Biochemist: How can a small protein cover a site that mixes greasy strands with charged side chains and an exposed loop backbone? The target is the probable cGMP 3',5'-cyclic phosphodiesterase subunit delta of Drosophila willistoni.

Target sequence: MGSDDLSAGDKIQKGFQINNMILRDADSGKIIWQENKDFSAPDVEHEARVPIKILDMRAVSREINFSTIESMENFRLDQKVLFKGRIMEEWFFEMGFVGANTTNTWQSTIEAAPESQMMPAKVLNGNVTIQTSFYDNETLITKSVVRLYYI

Starting minibinder, 66 residues: SEKFFSLFSEEGFADDPKKVRIIKDYLIEQIRNGSEEARELALEILKRFSEQNEVFRKMYEEVLAQ

Here is the predicted structure of the unmutated complex.
């Protein structure tokens, strides 16, 4: 008997990928950032170089295009926003049921804090990481880390 | 609504003692041990936050009193 038994999470992860991610100004609909990368991939610190103007936006529309081989009963994200390694925010997003062998676009609207309470881009640049845990209900699919640069 | 790209919300640090402490610890460190540039930036940040939050206002007043 080998070590060929995959956990439920590992089985889902094997067939899961992010195809691209798009950020838009939620008010104008204009694309402000786009990458065709699998930001869910583990074992690497991803980098996202976003335009500095994102810090001045009222709200951002995030679109995640992803494919899955396995169905998921309740696909969801737990995202921790860290500043210099300390957790500032924890955010939760739920999509729900995802059918097997599908490609989906998941849109979320993310609202900004008032400018008077924003840290300057110079302070944030390279000091913000987003740790995302991908779940089906309580089953961990994968974890990823993205470091933000504001350009 | 969830905040993904903003470090701080409208309720921001004003309604979250944990966030206030993390920011305060950062600003104190920059003022005490940072370069002259880092200290100057930290003081500008502290001044702005002091206009909206009592913890930062008291900290700013203490720093100015030195």
């Amino acid at each position: 008997m080998g070590s060929d038994d995959l956990s439920a999470g590992d089985k889902i992860q094997k067939g899961f990928q992010i195809n691209n991610m798009i950020l838009r100004d939620a008010d104008s609909g204009k694309i402000i950032w786009q990458e065709n990368k699998d930001f869910s991939a583990p074992d690497v610190e991803h980098e996202a170089r976003v335009p500095i103007k994102i810090l001045d936006m009222r709200a951002v529309s995030r679109e995640i295009n992803f494919s899955t081989i396995e169905s998921m009963e309740n696909f969801r994200l737990d995202q921790k926003v860290l500043f210099k390694g300390r957790i500032m925010e924890e955010w939760f997003f739920e999509m729900g049921f995802v059918g097997a062998n599908t490609t989906n676009t998941w849109q979320s609207t993310i609202e900004a804090a008032p400018e008077s309470q924003m840290m300057p881009a110079k302070v944030l640049n390279g000091n913000v990481t987003i740790q995302t845990s991908f779940y089906d209900n309580e089953t961990l699919i994968t974890k990823s880390v993205v470091r933000l640069y504001y350009i | 609504s969830e905040k993904f790209f903003s470090l701080f919300s409208e309720e921001g640090f004003a309604d979250d003692p944990k966030k206030v402490r993390i920011i305060k610890d950062y600003l104190i460190e920059q003022i005490r041990n940072g370069s002259e540039e880092a200290r100057e930036l930290a003081l500008e940040i502290l001044k702005r936050f002091s206009e909206q939050n009592e913890v930062f206002r008291k900290m700013y007043e203490e720093v100015l009193a030195q």

Structural biologist: All structures and binding effects here are computed, not measured. The binder meets the target with an N-terminal loop and two helices. Replacements are always in the binder, and the residues they contact are the target's.

Biochemist: Trial 1 makes the loop replacements E2->Y, K3->M, S9->M and E10->M. K3 rests on target W91 and E10 on P114, while E2 and S9 only graze the surface. Gain, loss, or no real change in binding?

Structural biologist: No real change is predicted, so the start remains the running best. The binder shifts, with Y2 reaching target F93 and W106, M3 keeping W91, M9 meeting M118 and M10 meeting M88. Lost backbone hydrogen bonds may offset that packing.

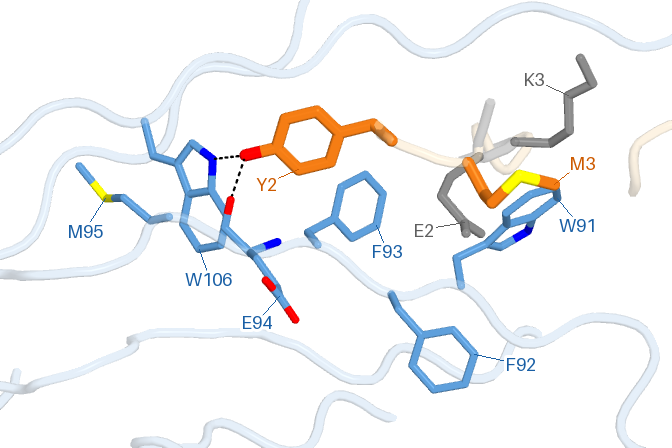
E2->Y and K3->M near target W91, F93 and W106, with old side chains gray, new ones orange and target residues blue. Each close-up shows one of several predicted models, with close polar atoms joined by dashes; the text follows the consensus of the predictions, so the two can differ.

Biochemist: Trial 2 makes S1->Q, E2->K and R48->M. S1 and E2 brush target T109; R48, in helix 2, hydrogen-bonds to the backbone of E115, S116 and M118. Is this expected to enhance or reduce affinity?

Structural biologist: Expected to reduce it greatly, with no reliable pose. Methionine's side chain cannot donate those hydrogen bonds, though the other replacements may contribute.

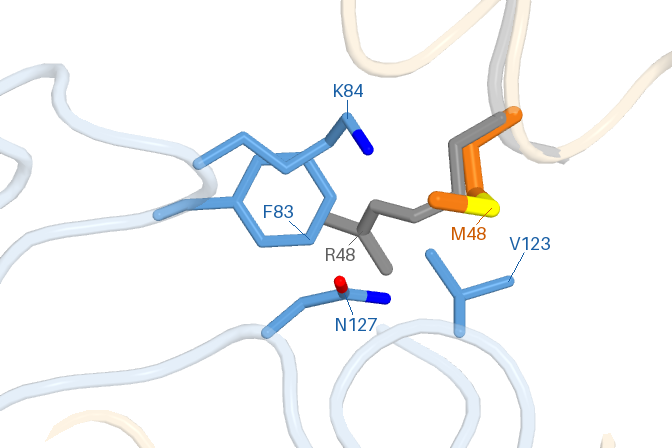
R48->M, shown with target F83, K84 and V123.

Biochemist: Trial 3 combines E2->M, K3->V, E10->Y and R48->F, where the old residues meet target T109, W91, P114 and the loop backbone, respectively. How would you characterise the impact on the bound state?

Structural biologist: It is predicted to be strongly destabilised, and no trustworthy arrangement emerges. Losing the donor at binder position 48 is again a plausible cause, but is not isolated.

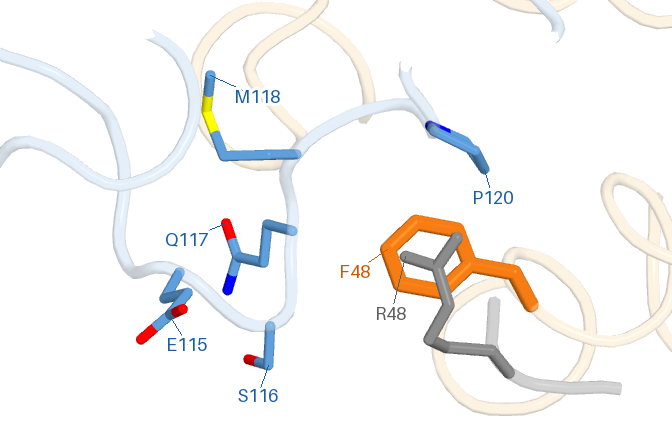
R48->F beside target E115, S116 and M118.

Biochemist: Trial 4 makes K3->N and Q52->V. K3 lies against target W91, and Q52, in helix 2, hydrogen-bonds to S116. Gain, loss, or no real change?

Structural biologist: A large predicted gain, making this the running best. N3 packs along target I110, E111 and A112 and bonds to the E111 backbone, while V52 meets Q117. Binder F5 gains contacts with target L148 and Y150. The loop may seat better, but neither replacement earns the credit alone.

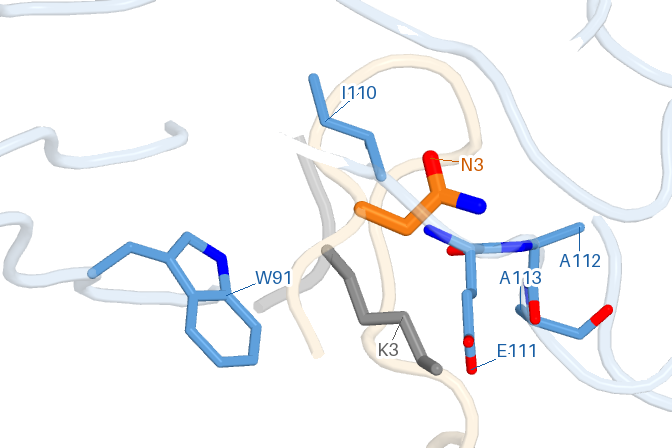
K3->N among target W91, I110, E111 and A112.

Biochemist: Trial 5 makes L7->Q and E10->P. L7 nestles against target F83, M88 and L124, and E10 sits near the like-charged E111. Enhancing or reducing?

Structural biologist: Expected to be strongly reducing. The binder moves, placing Q7 by target V81, M88 and E89, and P10 on Q117. A polar amide probably suits leucine's greasy patch poorly, and proline may redirect the loop.

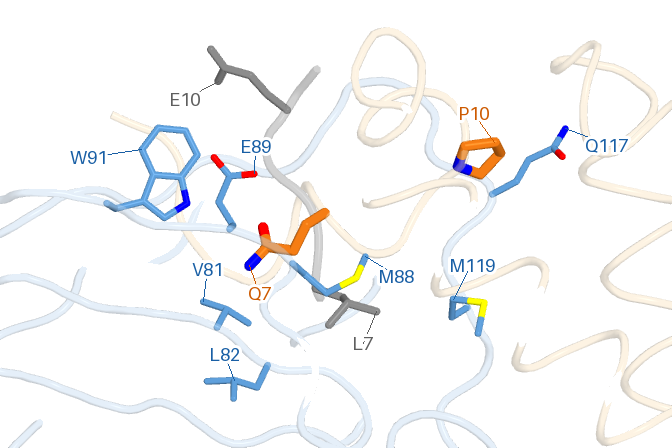
L7->Q and E10->P with target V81, M88, E89 and Q117.

Biochemist: Trial 6 makes N3->K, S6->G and E11->D. N3 and S6 bond to the target backbone at E111 and A113, while E11 skims P114 and Q117. What happens to the bound state?

Structural biologist: It is essentially unaltered in the prediction. K3 packs against target W91 and F93 and pairs backbones with E111; G6 and D11 make little contact. Asparagine therefore seems dispensable at position 3.

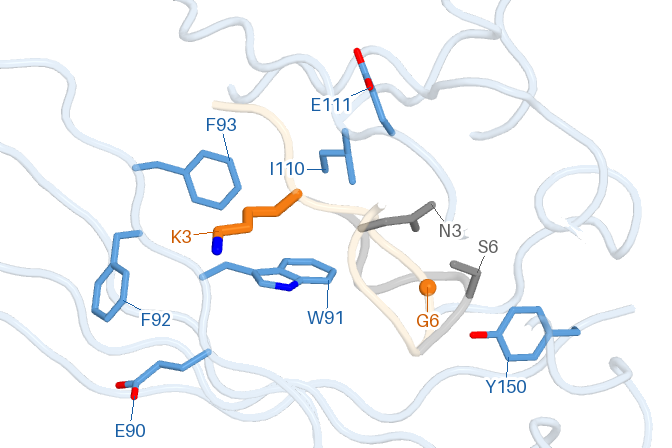
N3->K and S6->G with target W91, F93, E111 and Y150.

Biochemist: Say trial 7 introduces L7->V, F8->W and, in helix 1, I22->W. All the old residues touch target M88, and I22 also touches R86. Gain, loss, or neither?

Structural biologist: A large predicted loss, without a dependable pose. Tryptophans may crowd target M88 while valine falls short of it, but these effects cannot be separated.

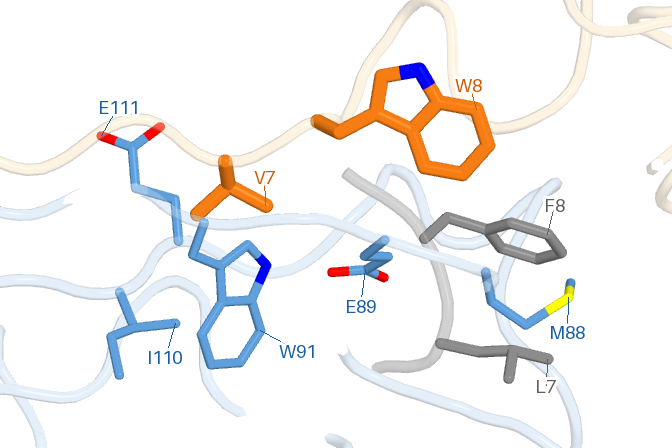
L7->V and F8->W with target M88, E89 and W91.

Biochemist: Trial 8 makes S6->G, E10->K, D15->G and A38->S. S6 contacts target A113 and M118, E10 neighbours E111, and the others have no lasting partner. Is affinity expected to rise or fall?

Structural biologist: Neither is expected, so the running best stands. K10 forms a salt bridge with target E111, and the G6 backbone bonds to Y150. Binder F5 loses its own bond to Y150, so the changes may cancel.

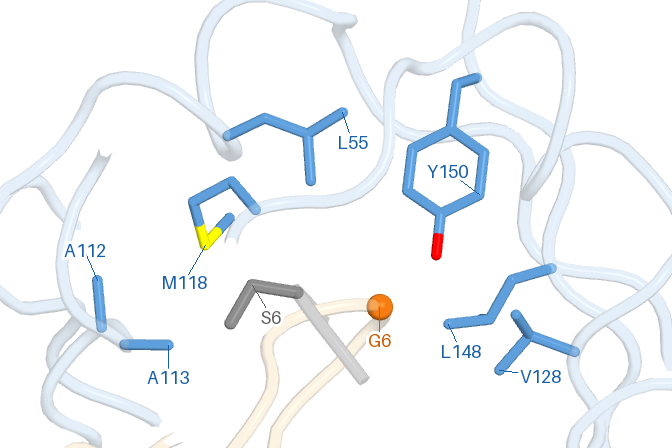
S6->G near target A113, M118 and Y150.

Biochemist: Trial 9 makes S1->Y and Y26->V. S1 hydrogen-bonds to target E111, and Y26, in helix 1, lies across F83, K84, M119 and V123. How does the bound state respond?

Structural biologist: It is strongly destabilised in the model, which cannot place the binder with confidence. Valine probably cannot span the patch that the ring covers, although Y1 could also interfere.

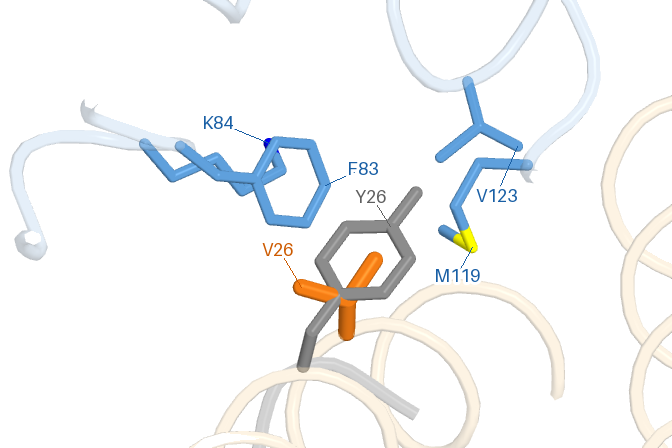
Y26->V with target F83, K84, M119 and V123.

Biochemist: Trial 10 pairs F5->Y with E10->P. F5 sits among target L23, I54, I110 and L148, and E10 is near E111. Gain, loss, or no real change?

Structural biologist: A large predicted loss. In a shifted pose, Y5 keeps target I54 and I110 but leaves L23 and L148 for partners including V60 and W91; P10 meets Q117. The hydroxyl may be unwelcome in that nonpolar pocket, though proline confounds the comparison.

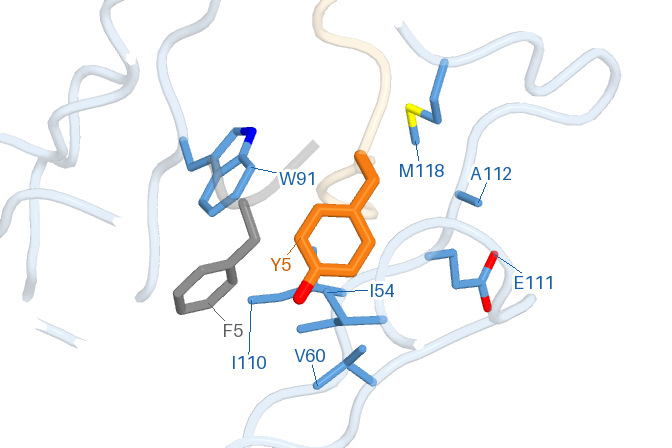
F5->Y among target I54, V60, W91 and I110.

Biochemist: Trial 11 makes S1->K, F5->W, E11->L and V52->Y. S1 touches target E111, F5 occupies that pocket, E11 grazes P114, and V52 rests on Q117. Enhancing or reducing?

Structural biologist: Expected to be strongly reducing. The pose rearranges: K1 meets target E94, W5 moves to W91 and F93, L11 reaches V81 and M88, and Y52 meets S116. Tryptophan may be too bulky for phenylalanine's place.

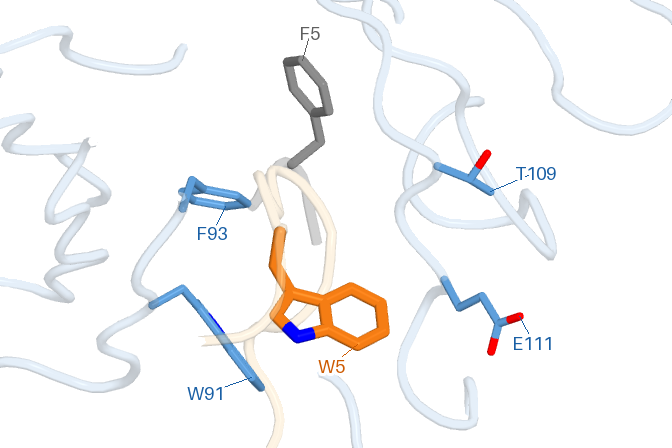
F5->W beside target W91 and F93.

Biochemist: Trial 12 makes K18->R, E37->D and R48->K in the helices. K18 brushes target I87, E37 forms a salt bridge with K122, and R48 bonds to the M118 backbone. What is the impact on the bound state?

Structural biologist: It is predicted to be stabilised, and this becomes the running best. R18 hydrogen-bonds to the backbone of target I87 and M88. K48 bonds to the backbone of E115 and M118 and pairs with the E115 charge. Together these apparently outweigh the bridge that D37 gives up.

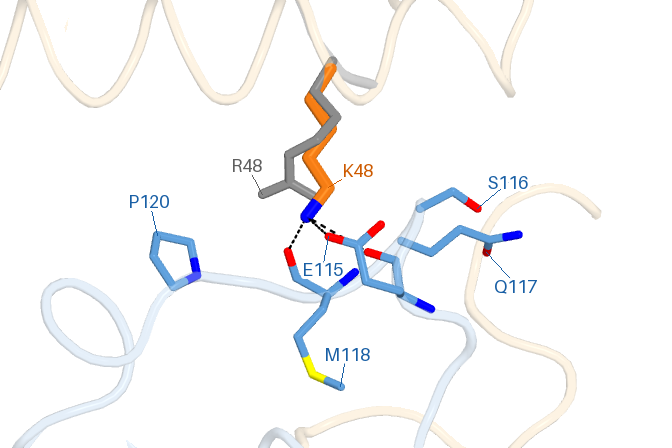
R48->K beside target E115, S116 and M118.

Biochemist: Say trial 13 adds S9->L and K48->N. S9 touches target W91 and bonds through its backbone to E89, while K48 holds E115 and M118. Gain, loss, or neither?

Structural biologist: A large predicted loss. The binder shifts, L9 finds target V81 and I130, and N48 has no stable partner. Asparagine probably lacks the necessary reach and charge, while leucine may pull the loop out of register.

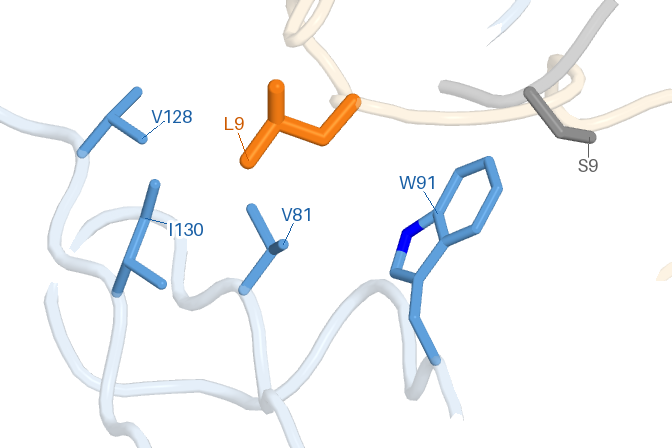
S9->L with target V81, W91 and I130.

Biochemist: Trial 14 makes S6->G and E10->P. S6 bonds to the backbone of target A113, and E10 lies against E111. Enhancing or reducing?

Structural biologist: Expected to be reducing. The pose moves, G6 makes only glancing contacts, and P10 rests on target Q117. Binder N3 loses target I110 and its bond to E111, suggesting that altered backbone flexibility unseats the loop.

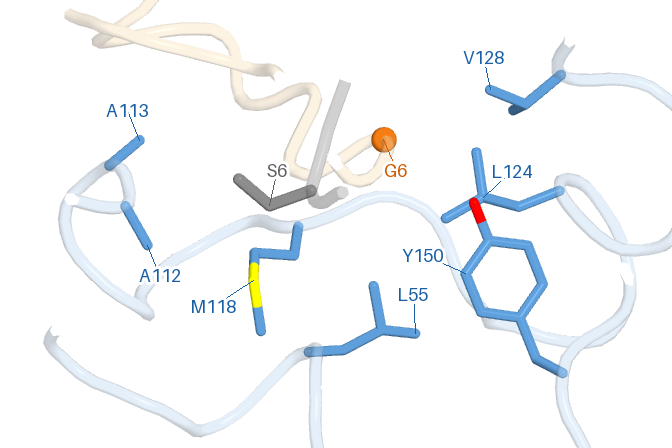
S6->G with target A113, M118 and Y150.

Biochemist: Trial 15 repeats S6->G and E10->P, by target A113 and E111, and adds E44->K at a helix 2 position with no steady contact. How does the bound state fare?

Structural biologist: It is predicted to be destabilised. K44 finds no partner, G6 only skims target A113, and P10 again meets Q117. The added charge seemingly does nothing to repair the loop.

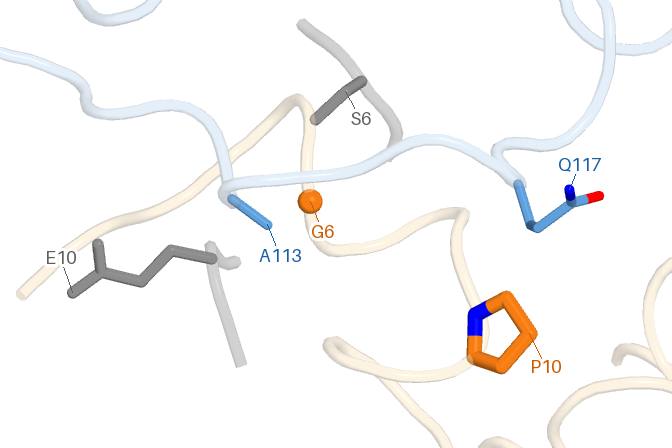
S6->G and E10->P with target A113 and Q117.

Biochemist: Trial 16 makes E2->N, I22->E, L41->W and F49->L. E2 touches target F93; I22, R86 and M88; L41, K122 and V123; and F49, Q117 through M119. Gain, loss, or no real change?

Structural biologist: A large predicted loss, with no credible pose. Changing the charge or size of nonpolar contacts on both helices probably spoils their fit, though no single cause is identifiable.

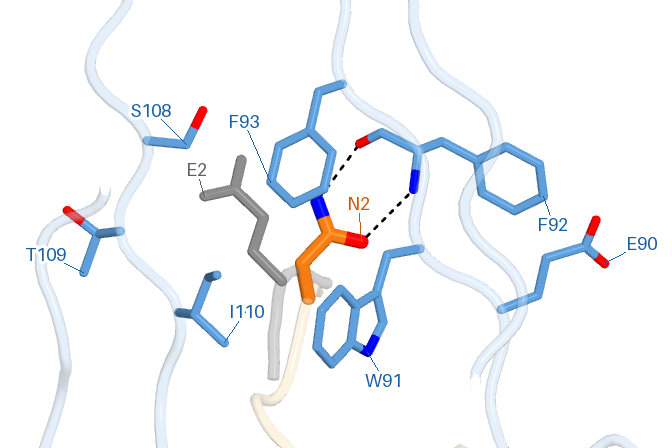
E2->N near target W91, F93 and T109.

Biochemist: Trial 17 makes E10->P and R21->E. E10 lies against target E111, and R21, in helix 1, just reaches R86. Enhancing or reducing?

Structural biologist: Expected to be reducing. E21 still only grazes target R86, P10 meets Q117, and N3 loses I110 and E111. Disturbed loop seating again looks likely.

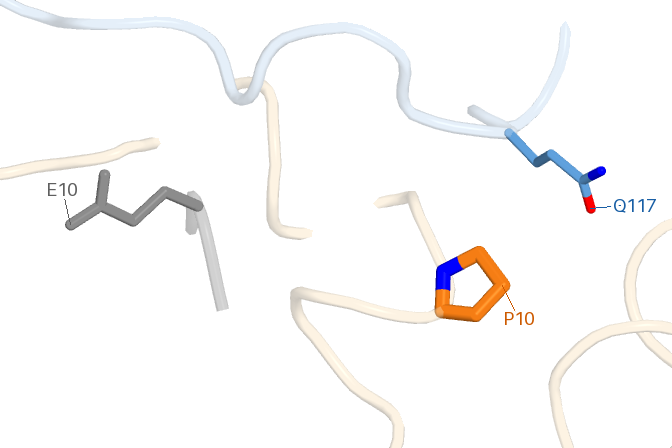
E10->P beside target Q117.

Biochemist: Trial 18 makes E10->P, E11->D, R21->E and E40->Q. E10 contacts target E111, E11 skims P114 and Q117, R21 brushes R86, and E40, in helix 2, has no regular partner. How would you characterise the bound state?

Structural biologist: It is predicted to be stabilised, giving a new running best. P10 now packs against target E111, presumably without glutamate's repulsion. D11 hardly touches the target, and E21 and Q40 have no steady contacts. Only E11->D and E40->Q separate this from trial 17, and their contacts do not explain the reversal.

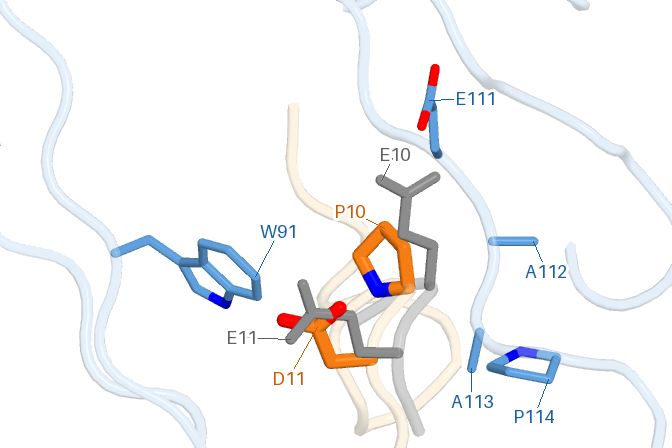
E10->P and E11->D near target E111 and P114.

Biochemist: Trial 19 makes S6->G and K48->R. S6 bonds to the backbone of target A113, while K48 holds E115 and M118. Gain, loss, or no real change?

Structural biologist: A slight predicted loss. G6 lacks the bond to target A113, and R48 keeps M118 but loses E115. Either missing interaction could account for it.

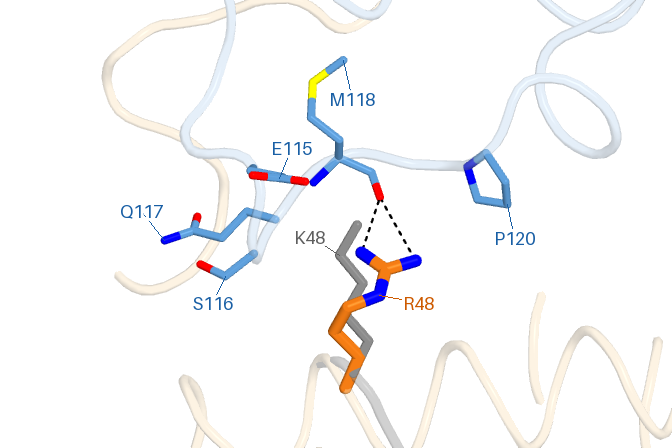
K48->R beside target E115, S116 and M118.

Biochemist: Which design is best overall?

Structural biologist: That of trial 18, predicted to bind far better than the start, with a confidently modelled interface. It carries K3->N, E10->P, E11->D, K18->R, R21->E, E37->D, E40->Q, R48->K and Q52->V.

Final sequence: SENFFSLFSPDGFADDPRKVEIIKDYLIEQIRNGSEDARQLALEILKKFSEVNEVFRKMYEEVLAQ

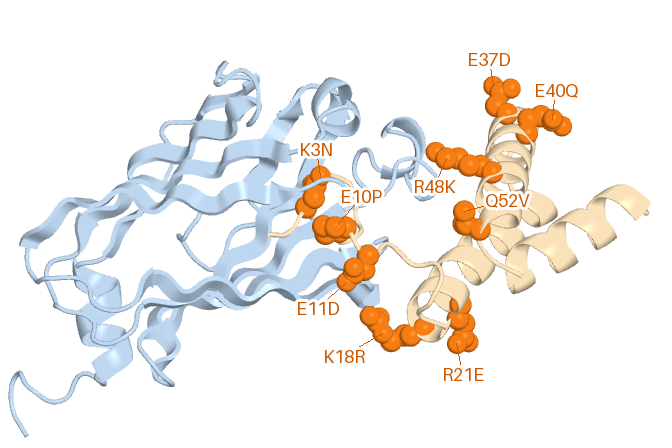
The final complex, with the target pale blue, the binder pale orange and side chains that differ from the start as orange spheres.

Biochemist: So what does this target want from a binder?

Structural biologist: The predictions favor a hydrophobic loop against the target's strands, with binder F4 by target V81 and W91, F5 among L23, I54 and L148, and L7 and F8 on M88. Binder I22, I23, Y26, L41, I45 and F49 extend that packing from the helices. Around it they favor polar anchors: binder K19 and D25 pairing with target E89 and R86, binder S6 and R18 bonding to target backbone, and a long cationic donor at binder position 48, with lysine perhaps ahead of arginine.

Because replacements come in groups, the warnings are inferences. The predictions disfavor designs that resize or add polarity to the nonpolar anchors, or put a neutral residue at position 48. Proline at binder position 10 depends on context, and is favored only in the design where it lies against target E111 and the loop keeps its other contacts.